Design review of a minibinder against an ArsR family transcriptional regulator

Target, a bacterial ArsR family regulator: MDQELAIEAFAALAQDSRLAIFRLLVREGPGGLPVGEISRQLSIVPSTLSGHLGVLKRARLLKSTRHKREIHYAANLGAMSDLLRFMLEDCCNGRVENCGEIVSLLKSG

Starting binder, 71 residues: SSEMEEMRELAKRLMEKFEKAYEKTGSDRDEMREKFRELREMYKNIDSPEDAVDLIVMLAEFFKFLMKRKS

Modelled complex:
């Protein structure tokens, strides 16, 4: 995963409603949920939910499937592994300067 | 699933590297020390995919902040 894709994914998760949606869909598993059920469980109006789902899907954190008359959304756990691998291999494992910025932040705060 | 197991292993390796980096430099900030303690406890208690998401989110906030400072 390149840096631009990683930034987009992290930015997608850095909003309260989108995080709640992602957590819910991770809990539901591979089958996911239809949009109406997500809206109901999280009390997010459909128009707002549609925007959030678009951001998450564009960041490749969600997958959508058509099931009869409905679109279901499910979490993409492979993307979660890709994000963790990016942090491990590109930030900490071979890029000491990237880890140095994390440490500098903790010291200076 | 195998994806969940891989994610747990990656998170474990990442937490180990963060802990070593944190110990090596030392921190004189009590609030940051407390944050790492919470992160460590969350990692140790990972039992479900939801717990792994919470860990990733905390790590993502740090990473996003670092990328912001580089720009």
């Amino acid at each position: 995963m390149d840096q631009e894709l990683a930034i987009e994914a992290f930015a997608a998760l850095a909003q309260d409603s989108r995080l709640a949606i992602f957590r819910l869909l991770v809990r539901e598993g591979p089958g996911g949920l239809p949009v109406g059920e997500i809206s109901r469980q999280l009390s997010i109006v459909p128009s707002t939910l549609s925007g959030h789902l678009g951001v998450l899907k564009r960041a490749r954190l969600l997958k959508s499937t058509r099931h009869k008359r409905e679109i279901h959304y499910a979490a993409n756990l492979g993307a979660m592994s890709d994000l963790l691998r990016f942090m491990l291999e590109d930030c900490c494992n071979g890029r000491v300067e990237n880890c140095g910025e994390i440490v500098s932040l903790l010291k200076s705060g | 699933s195998s994806e969940m197991e891989e994610m747990r292993e990656l998170a474990k390796r990442l937490m180990e590297k963060f802990e070593k980096a944190y110990e090596k430099t030392g921190s004189d900030r009590d609030e940051m020390r407390e944050k790492f303690r919470e992160l460590r406890e969350m990692y140790k208690n990972i039992d479900s995919p939801e717990d792994a998401v919470d860990l990733i989110v905390m790590l993502a906030e740090f990473f996003k902040f670092l990328m912001k400072r580089k720009s």

The site was a largely helical, hydrophobic surface including target Phe10, Met80, Leu84, Met87 and Leu88, bordered by Arg23, Arg27 and Arg85. The binder met it with helices 1 and 3. Nothing here was measured; all structures and outcomes were predicted.

The first mutant was E50R/L66M, in helix 3. Binder Glu50 had formed a salt bridge with target Arg27, and Leu66 had touched target Glu101 and Ile102. The pair appeared detrimental to predicted binding. No reliable pose emerged, but arginine facing arginine plausibly turned attraction into repulsion.

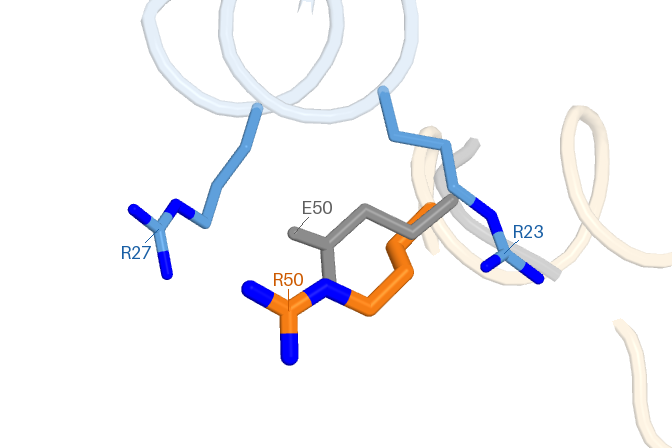
E50R beside target Arg23 and Arg27, with the old side chain gray, the new one orange and target residues blue. Here and below, any dashes link polar atoms that lie close in one sampled model; the discussion ignores those that don't recur across predictions.

In E3M/V57D, binder Glu3 had rested on target Leu77, and Val57 on target Leu19. Predicted binding afterward was weaker. The binder's placement was uncertain, perhaps because burying aspartate against leucine is costly.

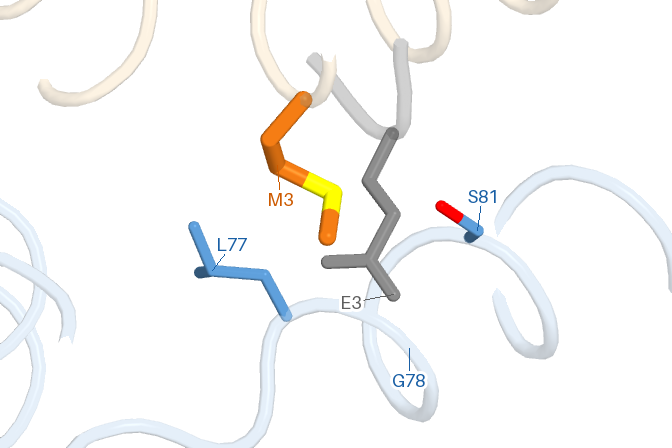
E3M near target Leu77, Gly78 and Ser81.

F36M/F63I changed binder Phe36, in helix 2 without lasting target contact, and Phe63, which had touched target Phe10, Phe86, Met87 and Cys91. With these edits applied, binding was expected to rise, and the mutant became the baseline. Ile63 met target Met87, Val96 and Cys99, while Met36 stayed off the interface. Binder Leu14 gained target Leu84, Glu50 gained target Arg23, and Lys64 hydrogen-bonded to the backbone of target Leu106. The smaller residue at 63 may have let the helices settle differently.

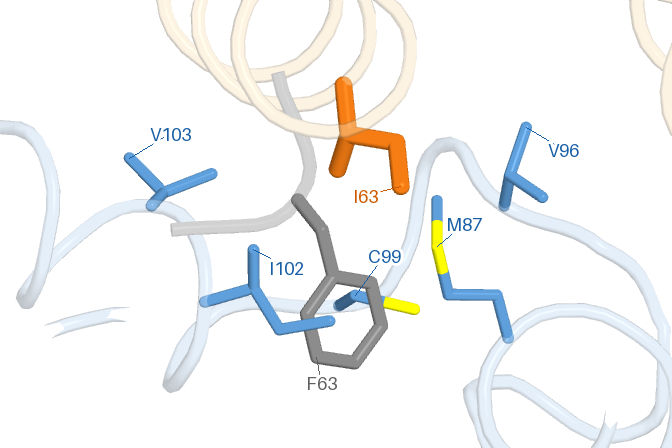
F63I with target Met87, Val96 and Cys99, the old binder laid onto the new pose.

E3R/D51E altered binder Glu3, still against target Leu77, and Asp51, which had no regular target partner. The modelled interface was likely worse than the baseline's. No dependable pose was found, leaving the cause unclear.

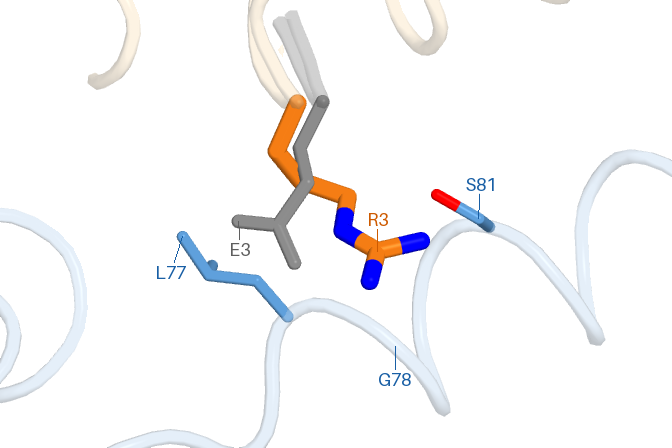
E3R near target Leu77, Gly78 and Ser81.

In E6H/L14G/A21G/A52P, binder Glu6 had paired with target Arg85, and Leu14 had covered target Leu84, Met87 and Leu88. Ala52 had grazed target Met80, and Ala21 had no steady contact. The set appeared highly detrimental to predicted binding. The complex was poorly defined, probably because contacts were removed while glycine and proline destabilized both binding helices.

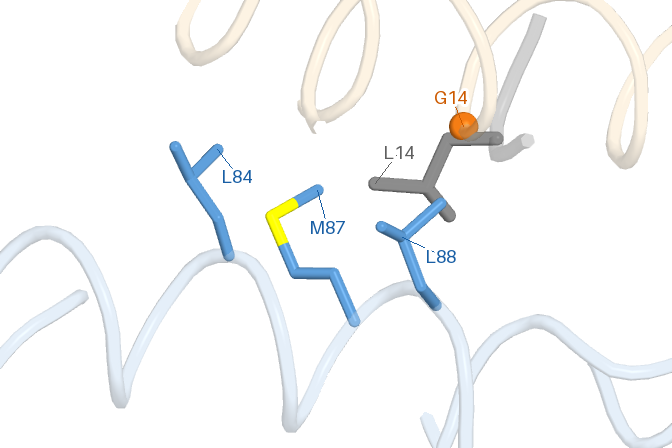
L14G opposite target Leu84, Met87 and Leu88.

E9R/P49E/I56T replaced binder Glu9, off the interface; Pro49, which had brushed target Val26 and Met80; and Ile56, which had lain against target Met80 and Leu84. Computed binding was weaker. No trustworthy pose resulted, though a new charge at 49 might have suited its nonpolar neighbors poorly.

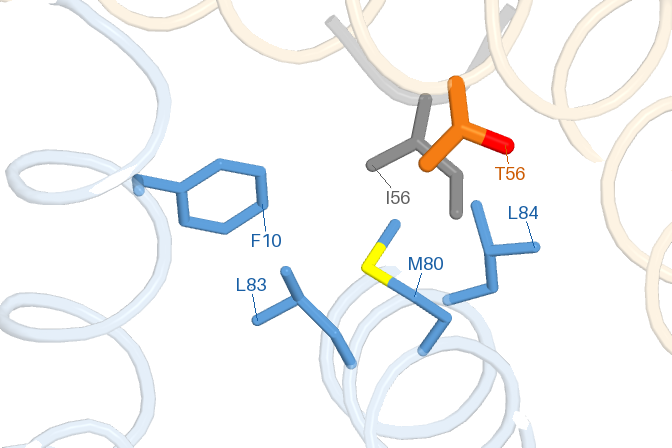
I56T among target Phe10, Met80, Leu83 and Leu84.

In K17Q/D51I, binder Lys17 had lain along target Leu88 and Gly94, while Asp51 had no target partner. With both applied, binding was predicted to fall. Gln17 only skimmed target Leu88, Cys92 and Asn93, Ile51 found no contact, and binder Asp54 lost its packing against target Arg23. Lysine's long aliphatic stem may have covered the leucine better.

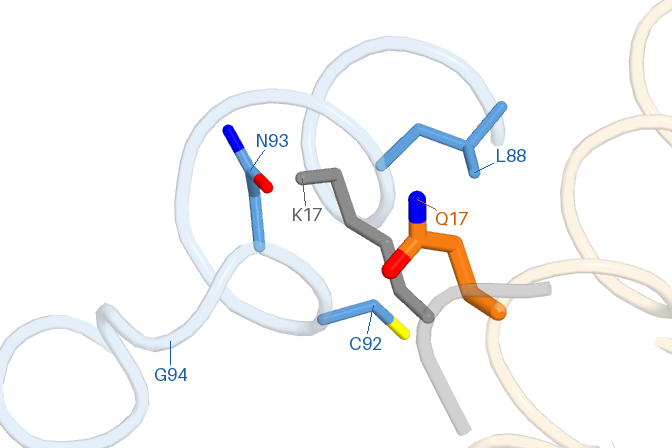
K17Q beside target Leu88, Cys92, Asn93 and Gly94.

L10G/E50Y changed binder Leu10, seated on target Ser81, Leu84 and Arg85, and Glu50, against target Arg23 and Arg27. The predicted interface was much worse than the baseline's. The binder had no clear placement; it had presumably lost both a hydrophobic anchor and a favorable charge.

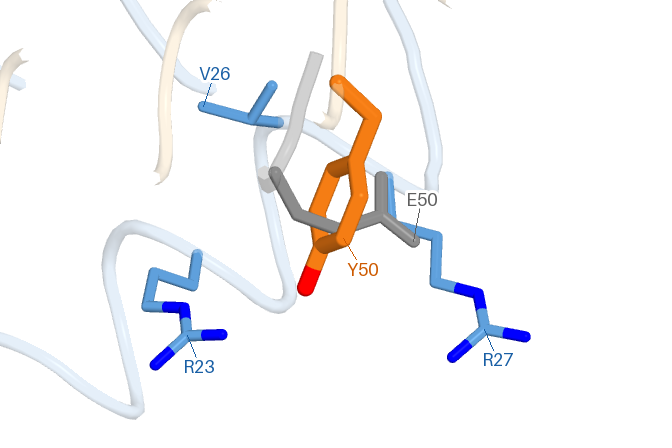
E50Y near target Arg23, Val26 and Arg27.

M7R/L10M replaced the same leucine along with binder Met7, which had touched target Met80, Ser81 and Leu84. The edits appeared severely detrimental to modelled binding. The pose was unresolved, and putting arginine's charge into a hydrophobic patch was a plausible cause.

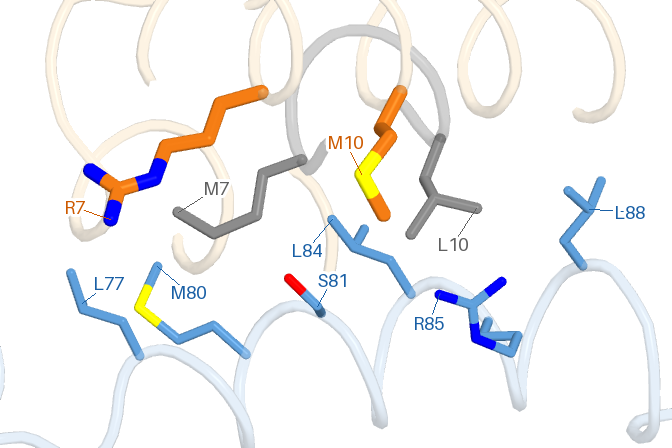
M7R/L10M laid onto the earlier design's pose, with target Met80, Ser81, Leu84 and Arg85.

L10I/F18D again changed binder Leu10, together with Phe18, which had contacted target Val96. Predicted binding was far weaker. No convincing complex formed. Beta-branched isoleucine may have fitted poorly, or aspartate may have disrupted nonpolar packing.

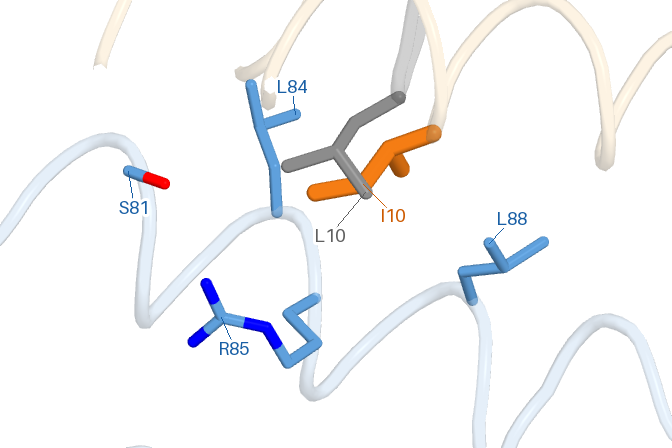
L10I opposite target Ser81, Leu84, Arg85 and Leu88.

In E5R/F18L/A21M, all in helix 1, only binder Phe18 had held a steady contact, with target Val96. With these edits, binding was expected to go up, and they entered the baseline. Met21 reached target Cys92, Leu18 grazed it, and Arg5 stayed free. Binder Leu14, Val57 and Lys64 loosened from target Leu84, Leu19 and Leu106, respectively. Methionine's reach may have outweighed those losses, though it was not tested alone.

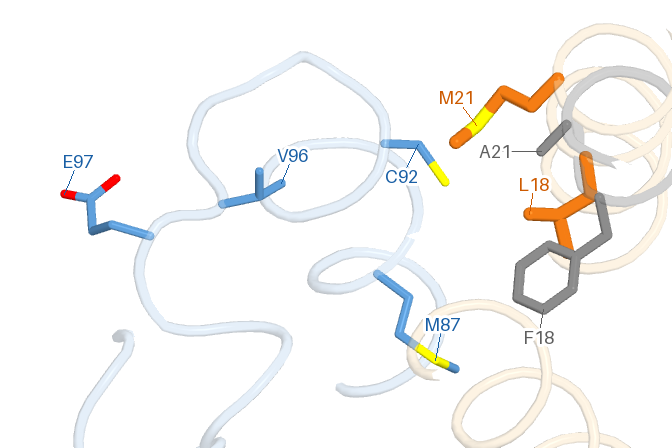
F18L/A21M near target Met87, Cys92 and Val96.

A11M/D51Q/I56T/V57L followed. Binder Ala11 and Asp51 had lacked target partners, Ile56 had touched target Phe10, Met80, Leu83 and Leu84, and Val57 had just reached target Leu19. The computed interface was likely better than the baseline's, and all four edits were kept. Met11 met target Leu84, Leu57 engaged target Phe10 and Leu19, and Thr56 retained target Met80 and Leu84. Gln51 remained free, and binder Leu59 lost target Met87. Added nonpolar bulk probably helped, and Thr56, earlier part of a losing mutant, was tolerable here.

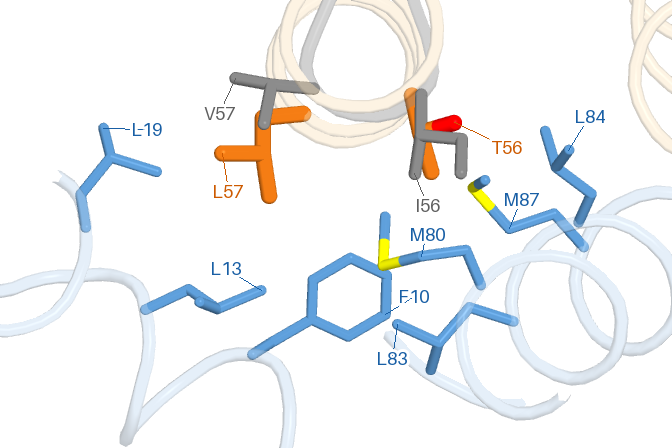
I56T/V57L among target Phe10, Leu19, Met80 and Leu84.

M21I/K70R changed binder Met21, by then against target Val96, and Lys70, which had no lasting contact. The pair appeared inconsequential for predicted binding. Ile21 brushed target Cys92 and Arg70 stayed unengaged, suggesting a tolerant edge of the interface.

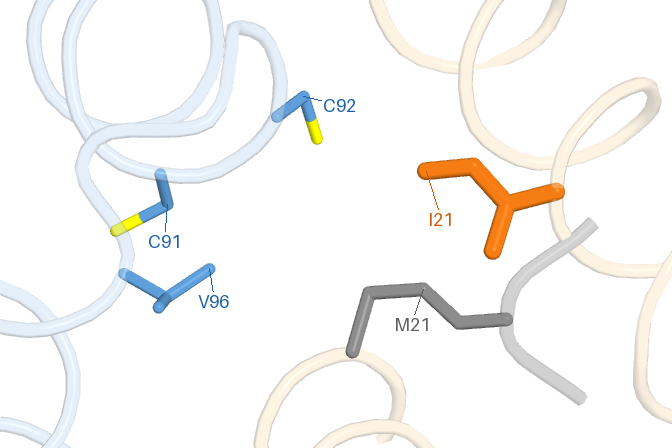
M21I beside target Cys91, Cys92 and Val96.

In E3D/L14V/L57A/K64L, binder Glu3 had touched target Leu77, Leu14 target Met87 and Leu88, and Leu57 target Phe10 and Leu19; Lys64 had no steady partner. Modelled binding was much weaker. The pose became unreliable, possibly because three contacting side chains were shortened together.

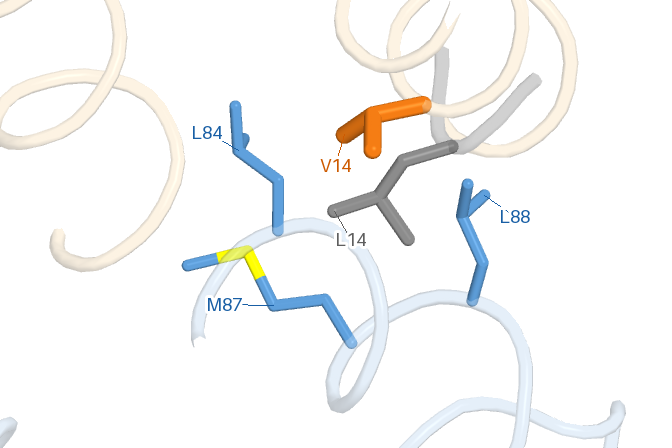
L14V opposite target Leu84, Met87 and Leu88.

R13Q/A60G altered binder Arg13, on target Leu88, and Ala60, on target Phe10. With both applied, binding was predicted to stay about flat, and the baseline stood. Gln13 kept the leucine contact, while Gly60 only skimmed target Met87 and Leu106. Neither the charge nor the methyl group seemed essential.

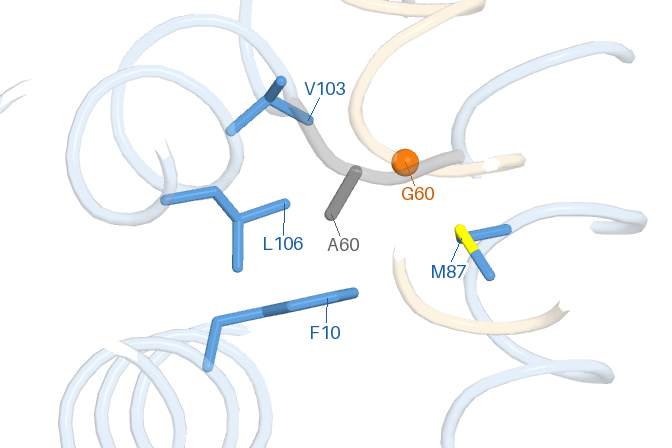
A60G near target Phe10, Met87 and Leu106.

In L10A/L57H, binder Leu10 had covered target Ser81, Leu84 and Arg85, and Leu57 target Phe10 and Leu19. The predicted interface fell far below the baseline's. No credible pose remained; alanine probably left a gap, and histidine brought polarity to a greasy patch.

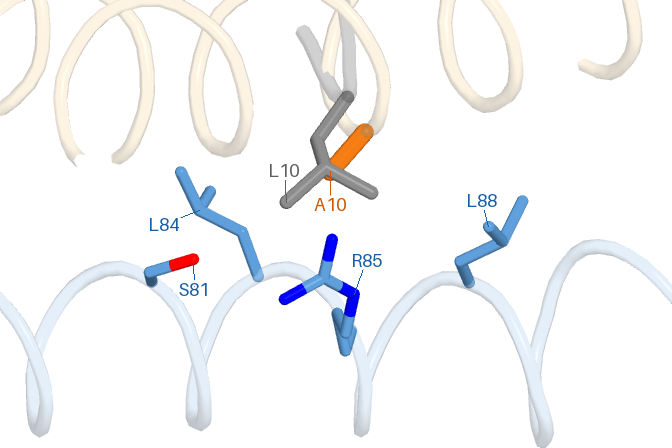
L10A opposite target Ser81, Leu84, Arg85 and Leu88.

M4L/R13E changed binder Met4, off the interface, and Arg13, against target Leu88. The edits appeared beneficial to predicted binding and were carried forward. Glu13 kept that contact and Leu4 made none. Binder Ala60 gained target Met87 and Ile63 gained target Cys91, while Leu57 lost target Leu19. An acid may have suited the arginine-bordered site, but Glu13 formed no salt bridge with it, and the contacts did not clearly explain the gain.

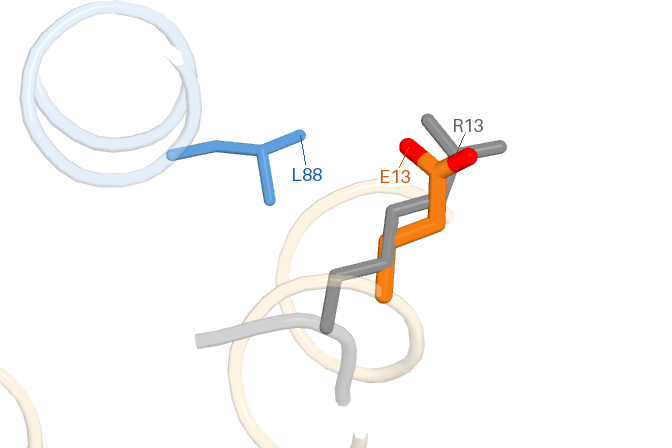
R13E beside target Leu88.

That mutant was the best overall, with a confidently modelled interface and predicted binding far better than the start's. It carried M4L/E5R/A11M/R13E/F18L/A21M/F36M/D51Q/I56T/V57L/F63I.

Final binder: SSELREMRELMKELMEKLEKMYEKTGSDRDEMREKMRELREMYKNIDSPEQAVDLTLMLAEFIKFLMKRKS

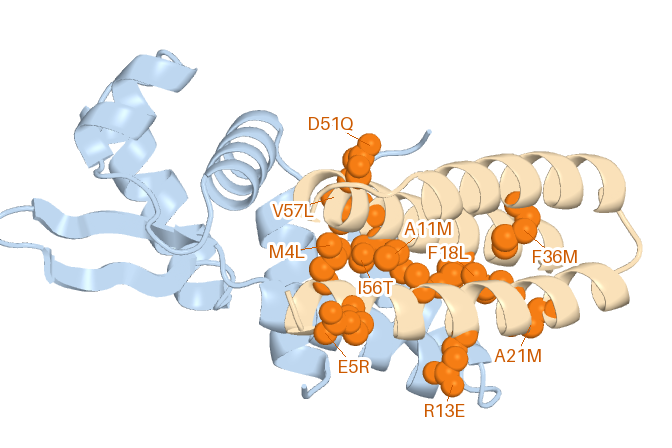
The final complex, with the target pale blue, the binder pale orange and side chains that differ from the start as orange spheres.

The predictions favored a hydrophobic stripe on binder helix 1, with Met7, Leu10, Met11 and Leu14 over target Met80, Leu84, Met87 and Leu88, extended by the stem of binder Lys17. On helix 3 they favored Val53 against target Phe22 and Val26, a nonpolar residue at 57, and isoleucine at 63 against target Met87. Acids suited the rim, where binder Glu6 paired with target Arg85, Glu50 with target Arg23 and Arg27, and Asp54 with target Arg23. Binder positions 13, 21, 56 and 60 allowed some variation.

Because edits always came in groups, each preference remained an inference. The predictions disfavored mutants that replaced binder Leu10, shortened Leu14, removed the acid at 50, put charge at 7, 18 or 57, or introduced several helix-breaking residues together.